Researcher: The target is ribonuclease VapC from Bacteroidales: MKGFILDTDTWIEYFRHRGGVETHIAATPANQIFASEVSIAELTYGTLHSKAVERHLQEPKEIEETFTILPLGDWTRDYAEIRQSLASQGLIVGDFDIMIAVTARHHGLTVVTQNTKHFEKISGIQCVDWI

The starting minibinder is: HRSRREREAAQAVRIALARLEREGMIEPIEQAVRDSGDPEIAEAFRIARGGLADELSEDAARALVRFILRASHKLQ

Folding the sequences together gives this model.
Amino acid sequence: MKGFILDTDTWIEYFRHRGGVETHIAATPANQIFASEVSIAELTYGTLHSKAVERHLQEPKEIEETFTILPLGDWTRDYAEIRQSLASQGLIVGDFDIMIAVTARHHGLTVVTQNTKHFEKISGIQCVDWI
Amino acid sequence: HRSRREREAAQAVRIALARLEREGMIEPIEQAVRDSGDPEIAEAFRIARGGLADELSEDAARALVRFILRASHKLQ
């Protein structure tokens, strides 16, 4: 196993000091914890939308300083393939989750998510829930 | 009575230090603490290294864990 990529909601739980995520991150070598730049975008939007008060002015920056952020890369064909496969199973999964799955599959990473039922339906994906 | 959040923060400190010990990273992280010039981090690290993580405030414990994670990432 090369490491873990957290979905955006799991990053939010980390910053809210939800204990399962904190202790799992503390137990894991920092170079094995990854974020997608999709999650950075979502967290940054949340900061701007919330008037940036208490919530999260520093959260995307902390991720940048502490963990490795992965770009989407050449993602569009894999996204289309995954979306088609999920649709053929009658499943609707959000675009950003599919994009995170593309990155995880490309790098051989395990997705950390509370939504394991959706991610496990994606070919080549391993996932766990740290909460 | 310590809250769940306080207990979990202290536990995260213990877990992070145990990981540093297994990885042989205690000395490099000690140097990073000294180089930071941050007296609050230095005190928290000293207390935690002495086996007294439960005596750290919740905020101090979390700041220390995050410092360790950042320093570890830069060194790896």

Modeller: All structures here are computed, and each mutation's effect is inferred from the predicted interface, not measured.

Researcher: The first candidate carries p.Glu21Arg, in the binder's helix 1. Glu21 has no steady target contact. What happens?

Modeller: It is predicted to be harmful. Arg21 makes no steady contact either, so the contacts don't explain it. The starting design remains the template, our running best.

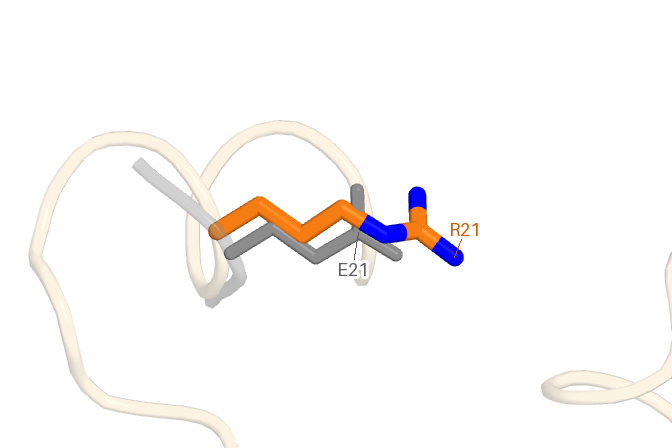
Binder mutation p.Glu21Arg, with the old side chain gray and the new one orange; target residues, blue in close-ups, are too distant to appear. Each close-up shows one of several predicted models, with close polar atoms joined by dashes; only those that persist from model to model count as bonds in the text.

Researcher: What about p.Ile15Thr, p.Gly50Ala and p.Glu55Leu? Ile15, in helix 1, rests against target Thr23, Ala26 and Ala27. Gly50 in helix 3 and Glu55 in a loop lack steady contacts.

Modeller: This combination is also predicted to be harmful. Thr15 keeps the same partners, and the other two stay off the interface. Binder His73 leaves target Ala30 and moves its hydrogen bond from target Thr68 to the Thr66 backbone. No single mutation can be blamed.

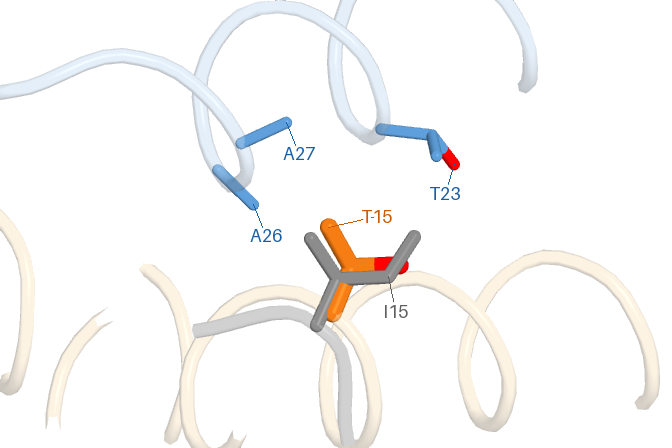
Binder p.Ile15Thr beside target Thr23, Ala26 and Ala27.

Researcher: Next come p.Arg19Lys, p.Arg62Asn and p.Val65Leu. Arg19, in helix 1, hydrogen-bonds to the target's Ala26 backbone and lies along Ala27, Thr28 and Pro29. In helix 4, Arg62 packs against target His17 and Glu22, hydrogen-bonding to the first and forming a salt bridge with the second. Val65 grazes target Ala26.

Modeller: The prediction is harmful. Lys19 retains only target Ala27 and Thr28, and Asn62 only His17. Leu65 and binder Arg66 pick up target Glu22, but that may not make up for the arginines' lost reach.

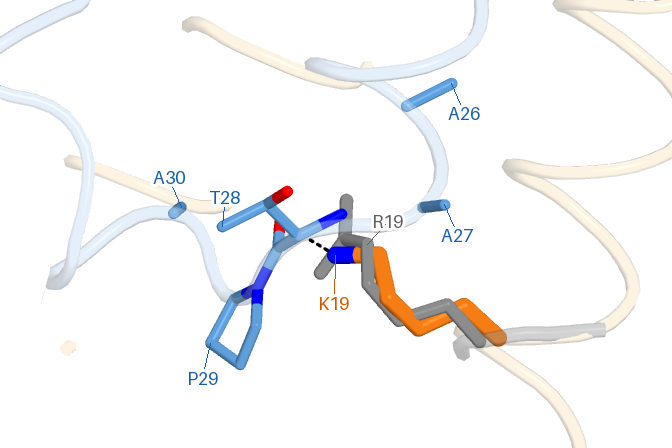
Binder p.Arg19Lys with target Ala26 through Ala30.

Researcher: And p.Arg19Tyr, p.Glu23Ile and p.His73Ser? Arg19 holds target Ala26 through Pro29, and Glu23, in helix 1, brushes Pro29. His73, in helix 4, touches target Ala30, Thr66 and Phe67 and hydrogen-bonds to Thr68.

Modeller: They are predicted to be severely harmful, and the binder cannot be placed reliably. Replacing two well-connected side chains at once may remove too much support.

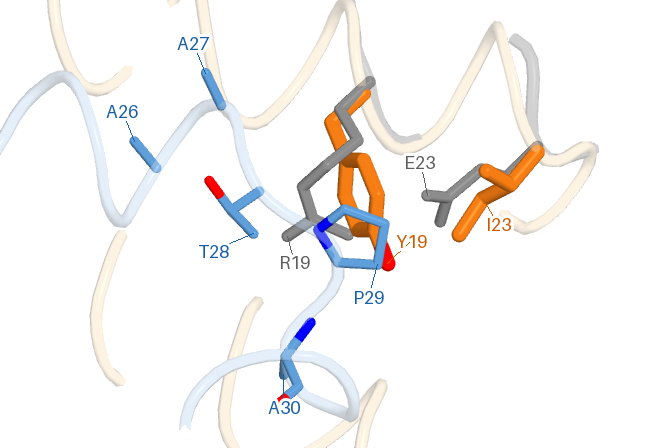
Binder p.Arg19Tyr and p.Glu23Ile, overlaid on the template's pose, with target Ala26 through Ala30.

Researcher: Consider p.Ala12Ser, p.Glu23Ala and p.Leu69Trp. Ala12, in helix 1, skims target Thr23 and Ala26, Glu23 skims Pro29, and Leu69, in helix 4, sits against target Ile25.

Modeller: That candidate is predicted to be very harmful, with no dependable docking arrangement. Tryptophan may be too bulky for leucine's place, though it is not tested alone.

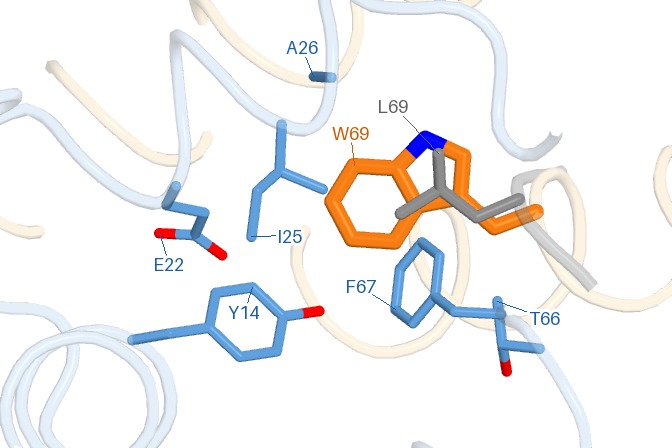
Binder p.Leu69Trp among target Tyr14, Glu22, Ile25, Ala26, Thr66 and Phe67.

Researcher: Suppose p.Ile15Thr and p.Glu55Leu come with p.Ser72Glu. Ile15 touches target Thr23, Ala26 and Ala27, Glu55 has no steady partner, and Ser72, in helix 4, grazes target Ala30.

Modeller: This set is predicted to be helpful and becomes the template. Thr15 keeps those partners, while Glu72 lightly touches target Pro29 and Ala30. Binder Leu69 gains target Ala30, and binder His73 shifts from target Ala30 and Thr68 toward Glu65 and the Thr66 backbone. The earlier candidate sharing two of these mutations shows a similar histidine shift, so the difference probably lies in adding Glu72, keeping Gly50, or both.

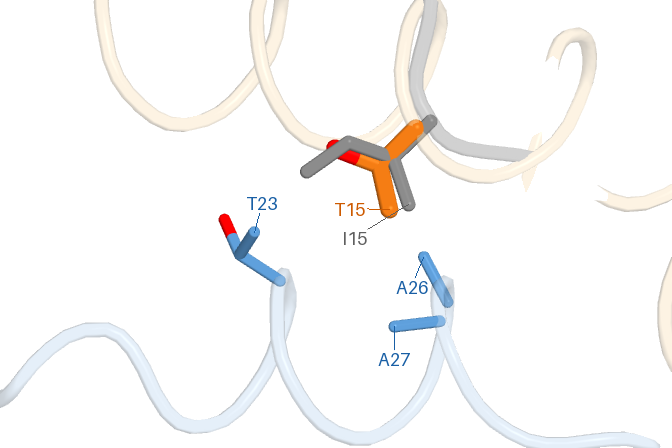
Binder p.Ile15Thr against target Thr23, Ala26 and Ala27.

Researcher: How do p.Glu8Gln, p.Arg62Asn and p.Gln76Ala fare? Glu8, in helix 1, brushes target His17 and Thr23. Arg62 engages target His17 and Glu22, and the terminal Gln76 touches and hydrogen-bonds to target Asn31.

Modeller: They are predicted to be strongly harmful. Gln8 bonds to the target's Gly19 backbone, but Ala76 lets go of Asn31, and Asn62 keeps His17 without reaching Glu22. Losing polar contacts at both ends of the interface is a plausible cause.

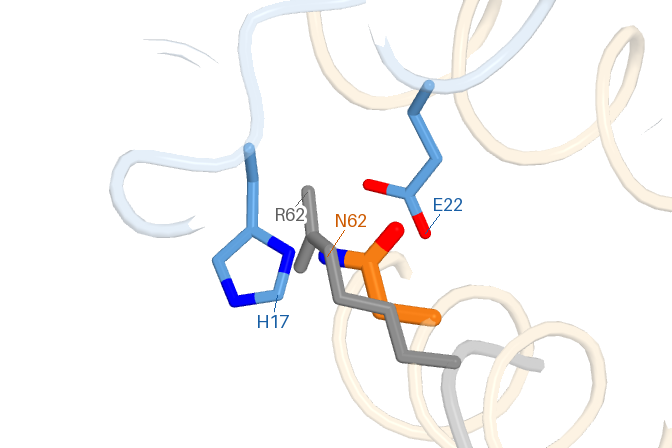
Binder p.Arg62Asn with target His17 and Glu22.

Researcher: What of p.Arg2Pro alone? Arg2 sits in the binder's opening loop without a steady target partner.

Modeller: It is predicted to be harmless, with no clear gain, so the template stays. Pro2 also makes no steady contact, and a loop probably accommodates its rigid backbone.

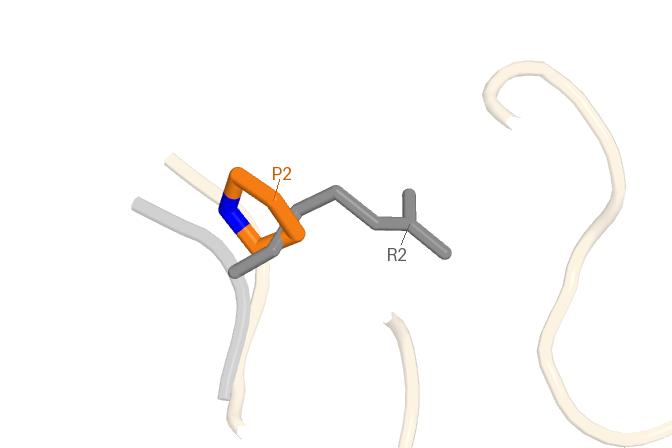
Binder p.Arg2Pro, with no target residue close enough to draw.

Researcher: How does p.Glu21Arg do on this template, where Glu21 still lacks a steady contact?

Modeller: Here it is predicted to be harmless, though it is not kept. Arg21 stays off the interface. Its effect seems to depend on the surrounding sequence, in a way the contacts don't reveal.

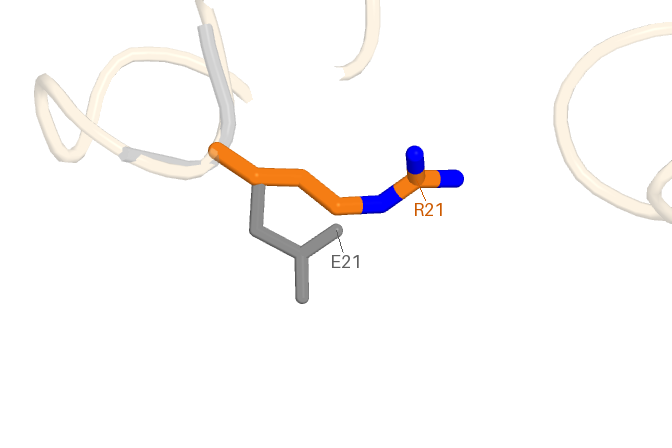
Binder p.Glu21Arg, with no target residue in drawing range.

Researcher: Take p.Ala16Gln, p.Glu23Tyr and p.Val65Gln. Ala16, in helix 1, and Val65 both graze target Ala26, while Glu23 grazes target Pro29.

Modeller: A very harmful effect is predicted. The glutamines make only glancing contact, Tyr23 has no steady partner, and binder Thr15 loses target Thr23. Longer polar side chains may fit poorly around the target's small, nonpolar Ala26.

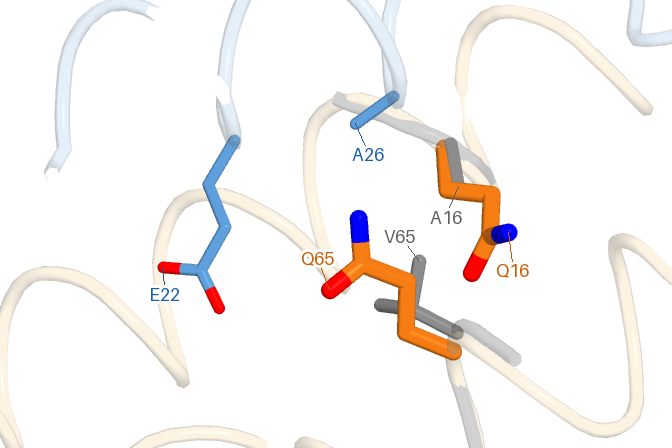
Binder p.Val65Gln and p.Ala16Gln near target Glu22 and Ala26.

Researcher: What about p.Glu8Ser, p.Arg19Ser and p.Glu23Met? Glu8 lightly touches target His17 and Thr23, Arg19 spans target Ala26 through Pro29, and Glu23 just reaches Pro29.

Modeller: Together they are predicted to be harmless, leaving the template unchanged. Ser19 keeps only target Ala27, but Met23 now covers Pro29 and Ser8 hydrogen-bonds to target Glu22. Binder Arg70 gains a salt bridge to target Glu65 as binder Arg66 loses one to target Glu62. Gains appear to offset losses, so Arg19 is replaceable in some settings.

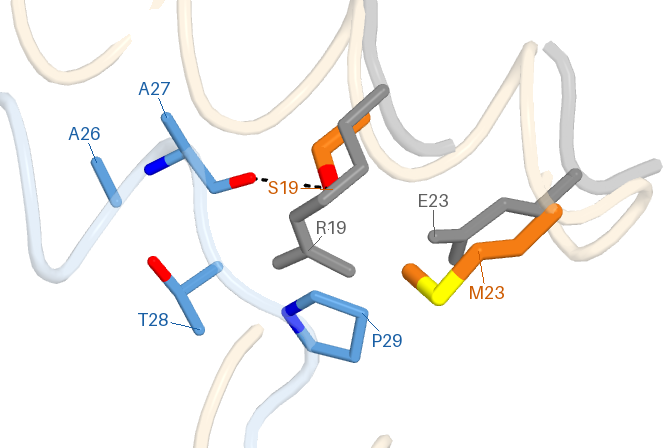
Binder p.Arg19Ser and p.Glu23Met along target Ala26 through Pro29.

Researcher: Now p.Arg19Lys, p.Leu69Asp and p.Glu72Gln. Arg19 has its usual partners, Leu69 lies against target Ile25 and Ala30, and Glu72 skims target Pro29 and Ala30.

Modeller: These are predicted to be severely harmful, leaving the binder's position uncertain. Aspartate would press a charge against a hydrophobic patch, which is a likely cost, although the other mutations may contribute.

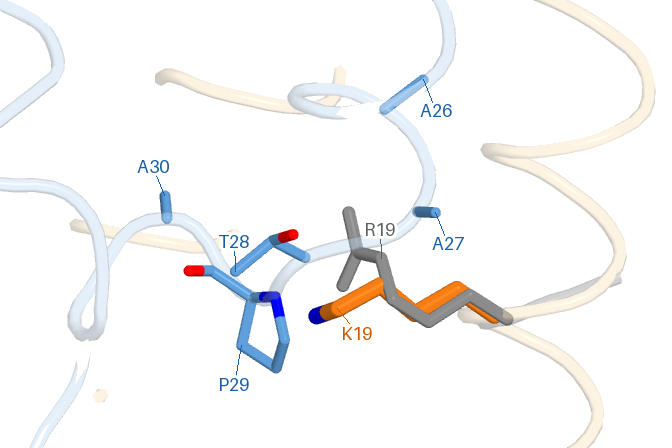
Binder p.Arg19Lys, overlaid on the template's pose, with target Ala26 through Ala30.

Researcher: And p.Glu8Leu, p.Arg19Leu and p.Arg22Lys, all in helix 1? Glu8 brushes target His17 and Thr23, Arg19 bonds to the target's Ala26 backbone and covers Ala27 through Pro29, and Arg22 has no steady partner.

Modeller: The trio is predicted to be highly harmful. Leu8 touches target Gly19, Leu19 keeps only target Thr28 and Pro29, and Lys22 stays clear. Leucine's side chain cannot hydrogen-bond, and unlike in the serine candidate, no new polar contact appears to compensate, which may explain the difference.

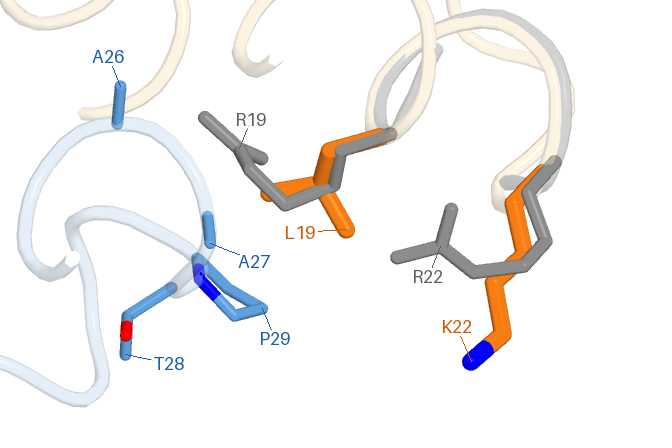
Binder p.Arg19Leu and p.Arg22Lys near target Ala26 through Pro29.

Researcher: What does p.Arg62Leu do by itself? Arg62 has its hydrogen bond to target His17 and its salt bridge to target Glu22.

Modeller: On its own it is predicted to be very harmful. Leu62 still touches both residues but makes neither polar interaction. Binder Arg66 finds target Tyr14, while binder Arg5, Thr15 and Leu69 each lose a contact. This suggests the site needs arginine's charge and hydrogen bonding, and that filling the space is not enough.

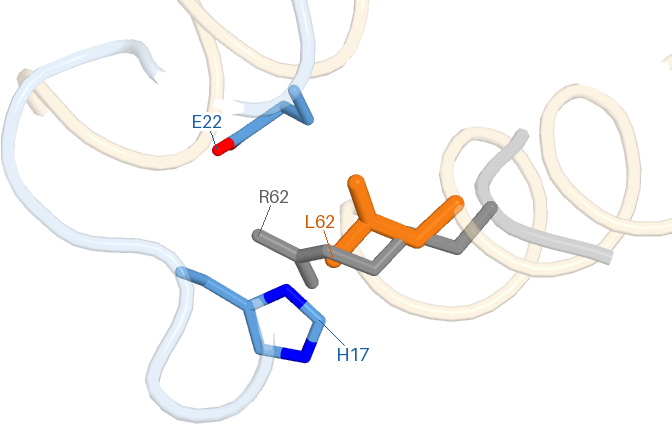
Binder p.Arg62Leu beside target His17 and Glu22.

Researcher: Consider p.Gln11Glu, p.Ala16Gln and p.Arg62Phe. Gln11, in helix 1, grazes target Thr23, Ala16 grazes target Ala26, and Arg62 engages target His17 and Glu22.

Modeller: They are predicted to be severely harmful, and no trustworthy pose emerges. Like leucine and asparagine, phenylalanine cannot form the salt bridge, a likely contributor. Gln16 also appears in an earlier harmful candidate.

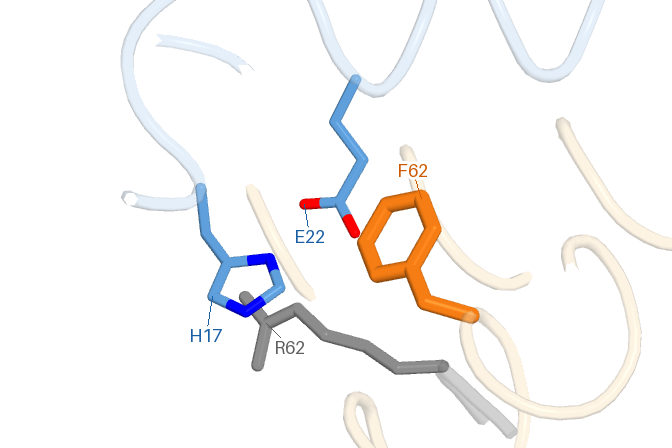
Binder p.Arg62Phe with target His17 and Glu22.

Researcher: And p.Gln11Glu alone, where Gln11 has only that light touch on target Thr23?

Modeller: It is predicted to be helpful, and joins the template. Glu11 grazes the same residue, so the contacts offer no explanation. Its companions probably account for the previous result, showing how a combination can hide a useful mutation.

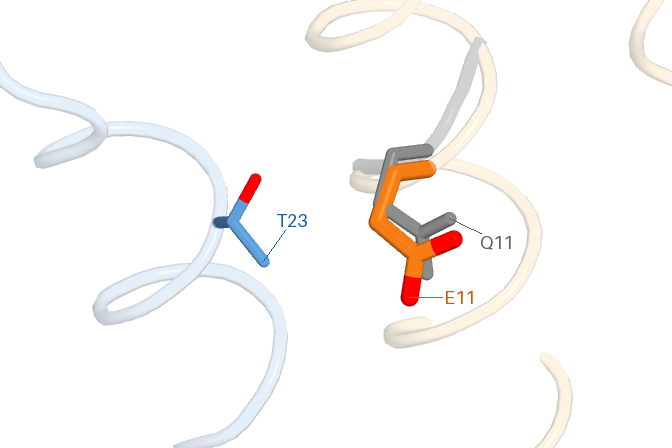
Binder p.Gln11Glu near target Thr23.

Researcher: What about p.Arg19Lys alone? Arg19 still bonds to the target's Ala26 backbone and lies along Ala27, Thr28 and Pro29.

Modeller: The swap is predicted to be harmful, so arginine stays. Yet Lys19 keeps those partners and adds a hydrogen bond to the target's Thr28 backbone, while binder Glu72 engages target Pro29 and Ala30 more closely. The contacts don't account for the decline, and a busier interface need not be a better one.

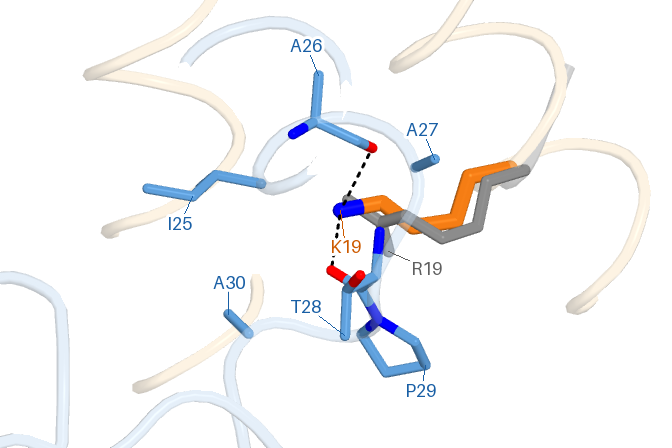
Binder p.Arg19Lys with target Ile25 through Ala30.

Researcher: How about p.Arg2Pro, p.Ser3Thr and p.Leu52Asp? All three positions lie in binder loops with no steady target contact.

Modeller: The combination is predicted to be helpful, and all three are kept. None gains a steady contact, though the backbone of binder Ala9 now hydrogen-bonds to target Glu22. Proline alone made little difference on an earlier template, so Thr3, Asp52 or the combination may act indirectly, perhaps through the binder's fold.

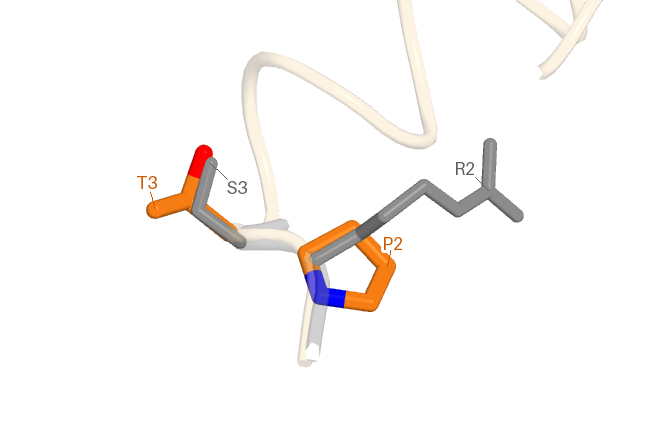
Binder p.Arg2Pro and p.Ser3Thr, with no target residue near enough to draw.

Researcher: Which design comes out best overall?

Modeller: That last candidate, whose interface is confidently modelled and predicted to be far better than the start's. It carries p.Arg2Pro, p.Ser3Thr, p.Gln11Glu, p.Ile15Thr, p.Leu52Asp, p.Glu55Leu and p.Ser72Glu: HPTRREREAAEAVRTALARLEREGMIEPIEQAVRDSGDPEIAEAFRIARGGDADLLSEDAARALVRFILRAEHKLQ

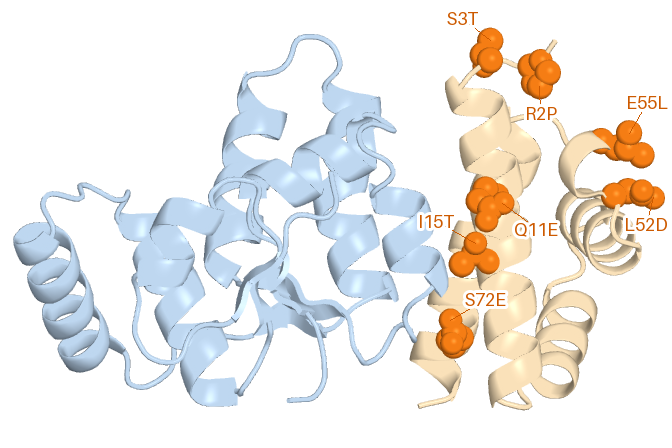
The final complex, with the target pale blue, the binder pale orange and side chains that differ from the start as orange spheres.

Researcher: So what does this target want from a binder?

Modeller: The predictions favor an interface carried by binder helices 1 and 4. The clearest preference is arginine at binder position 62, pairing with target His17 and Glu22. Binder position 19 favors arginine along target Ala26 through Pro29, although serine is tolerated alongside other mutations. Binder Thr15 fits against target Thr23, Ala26 and Ala27, and position 69 seems to need a medium hydrophobic side chain, such as leucine, against target Ile25, Ala30 and Phe67.

Binder His73 hydrogen-bonds to the target's Thr66 backbone, and binder Gln76 meets target Asn31, though neither is tested alone. At the binder's rim, glutamate is favored at position 11 and belongs to a helpful combination at 72.

The predictions argue against uncharged replacements for binder Arg62 and lysine at 19. Less certainly, since the evidence comes from combinations, they disfavor tryptophan or aspartate at binder position 69 and glutamine at 16 or 65, facing target Ala26.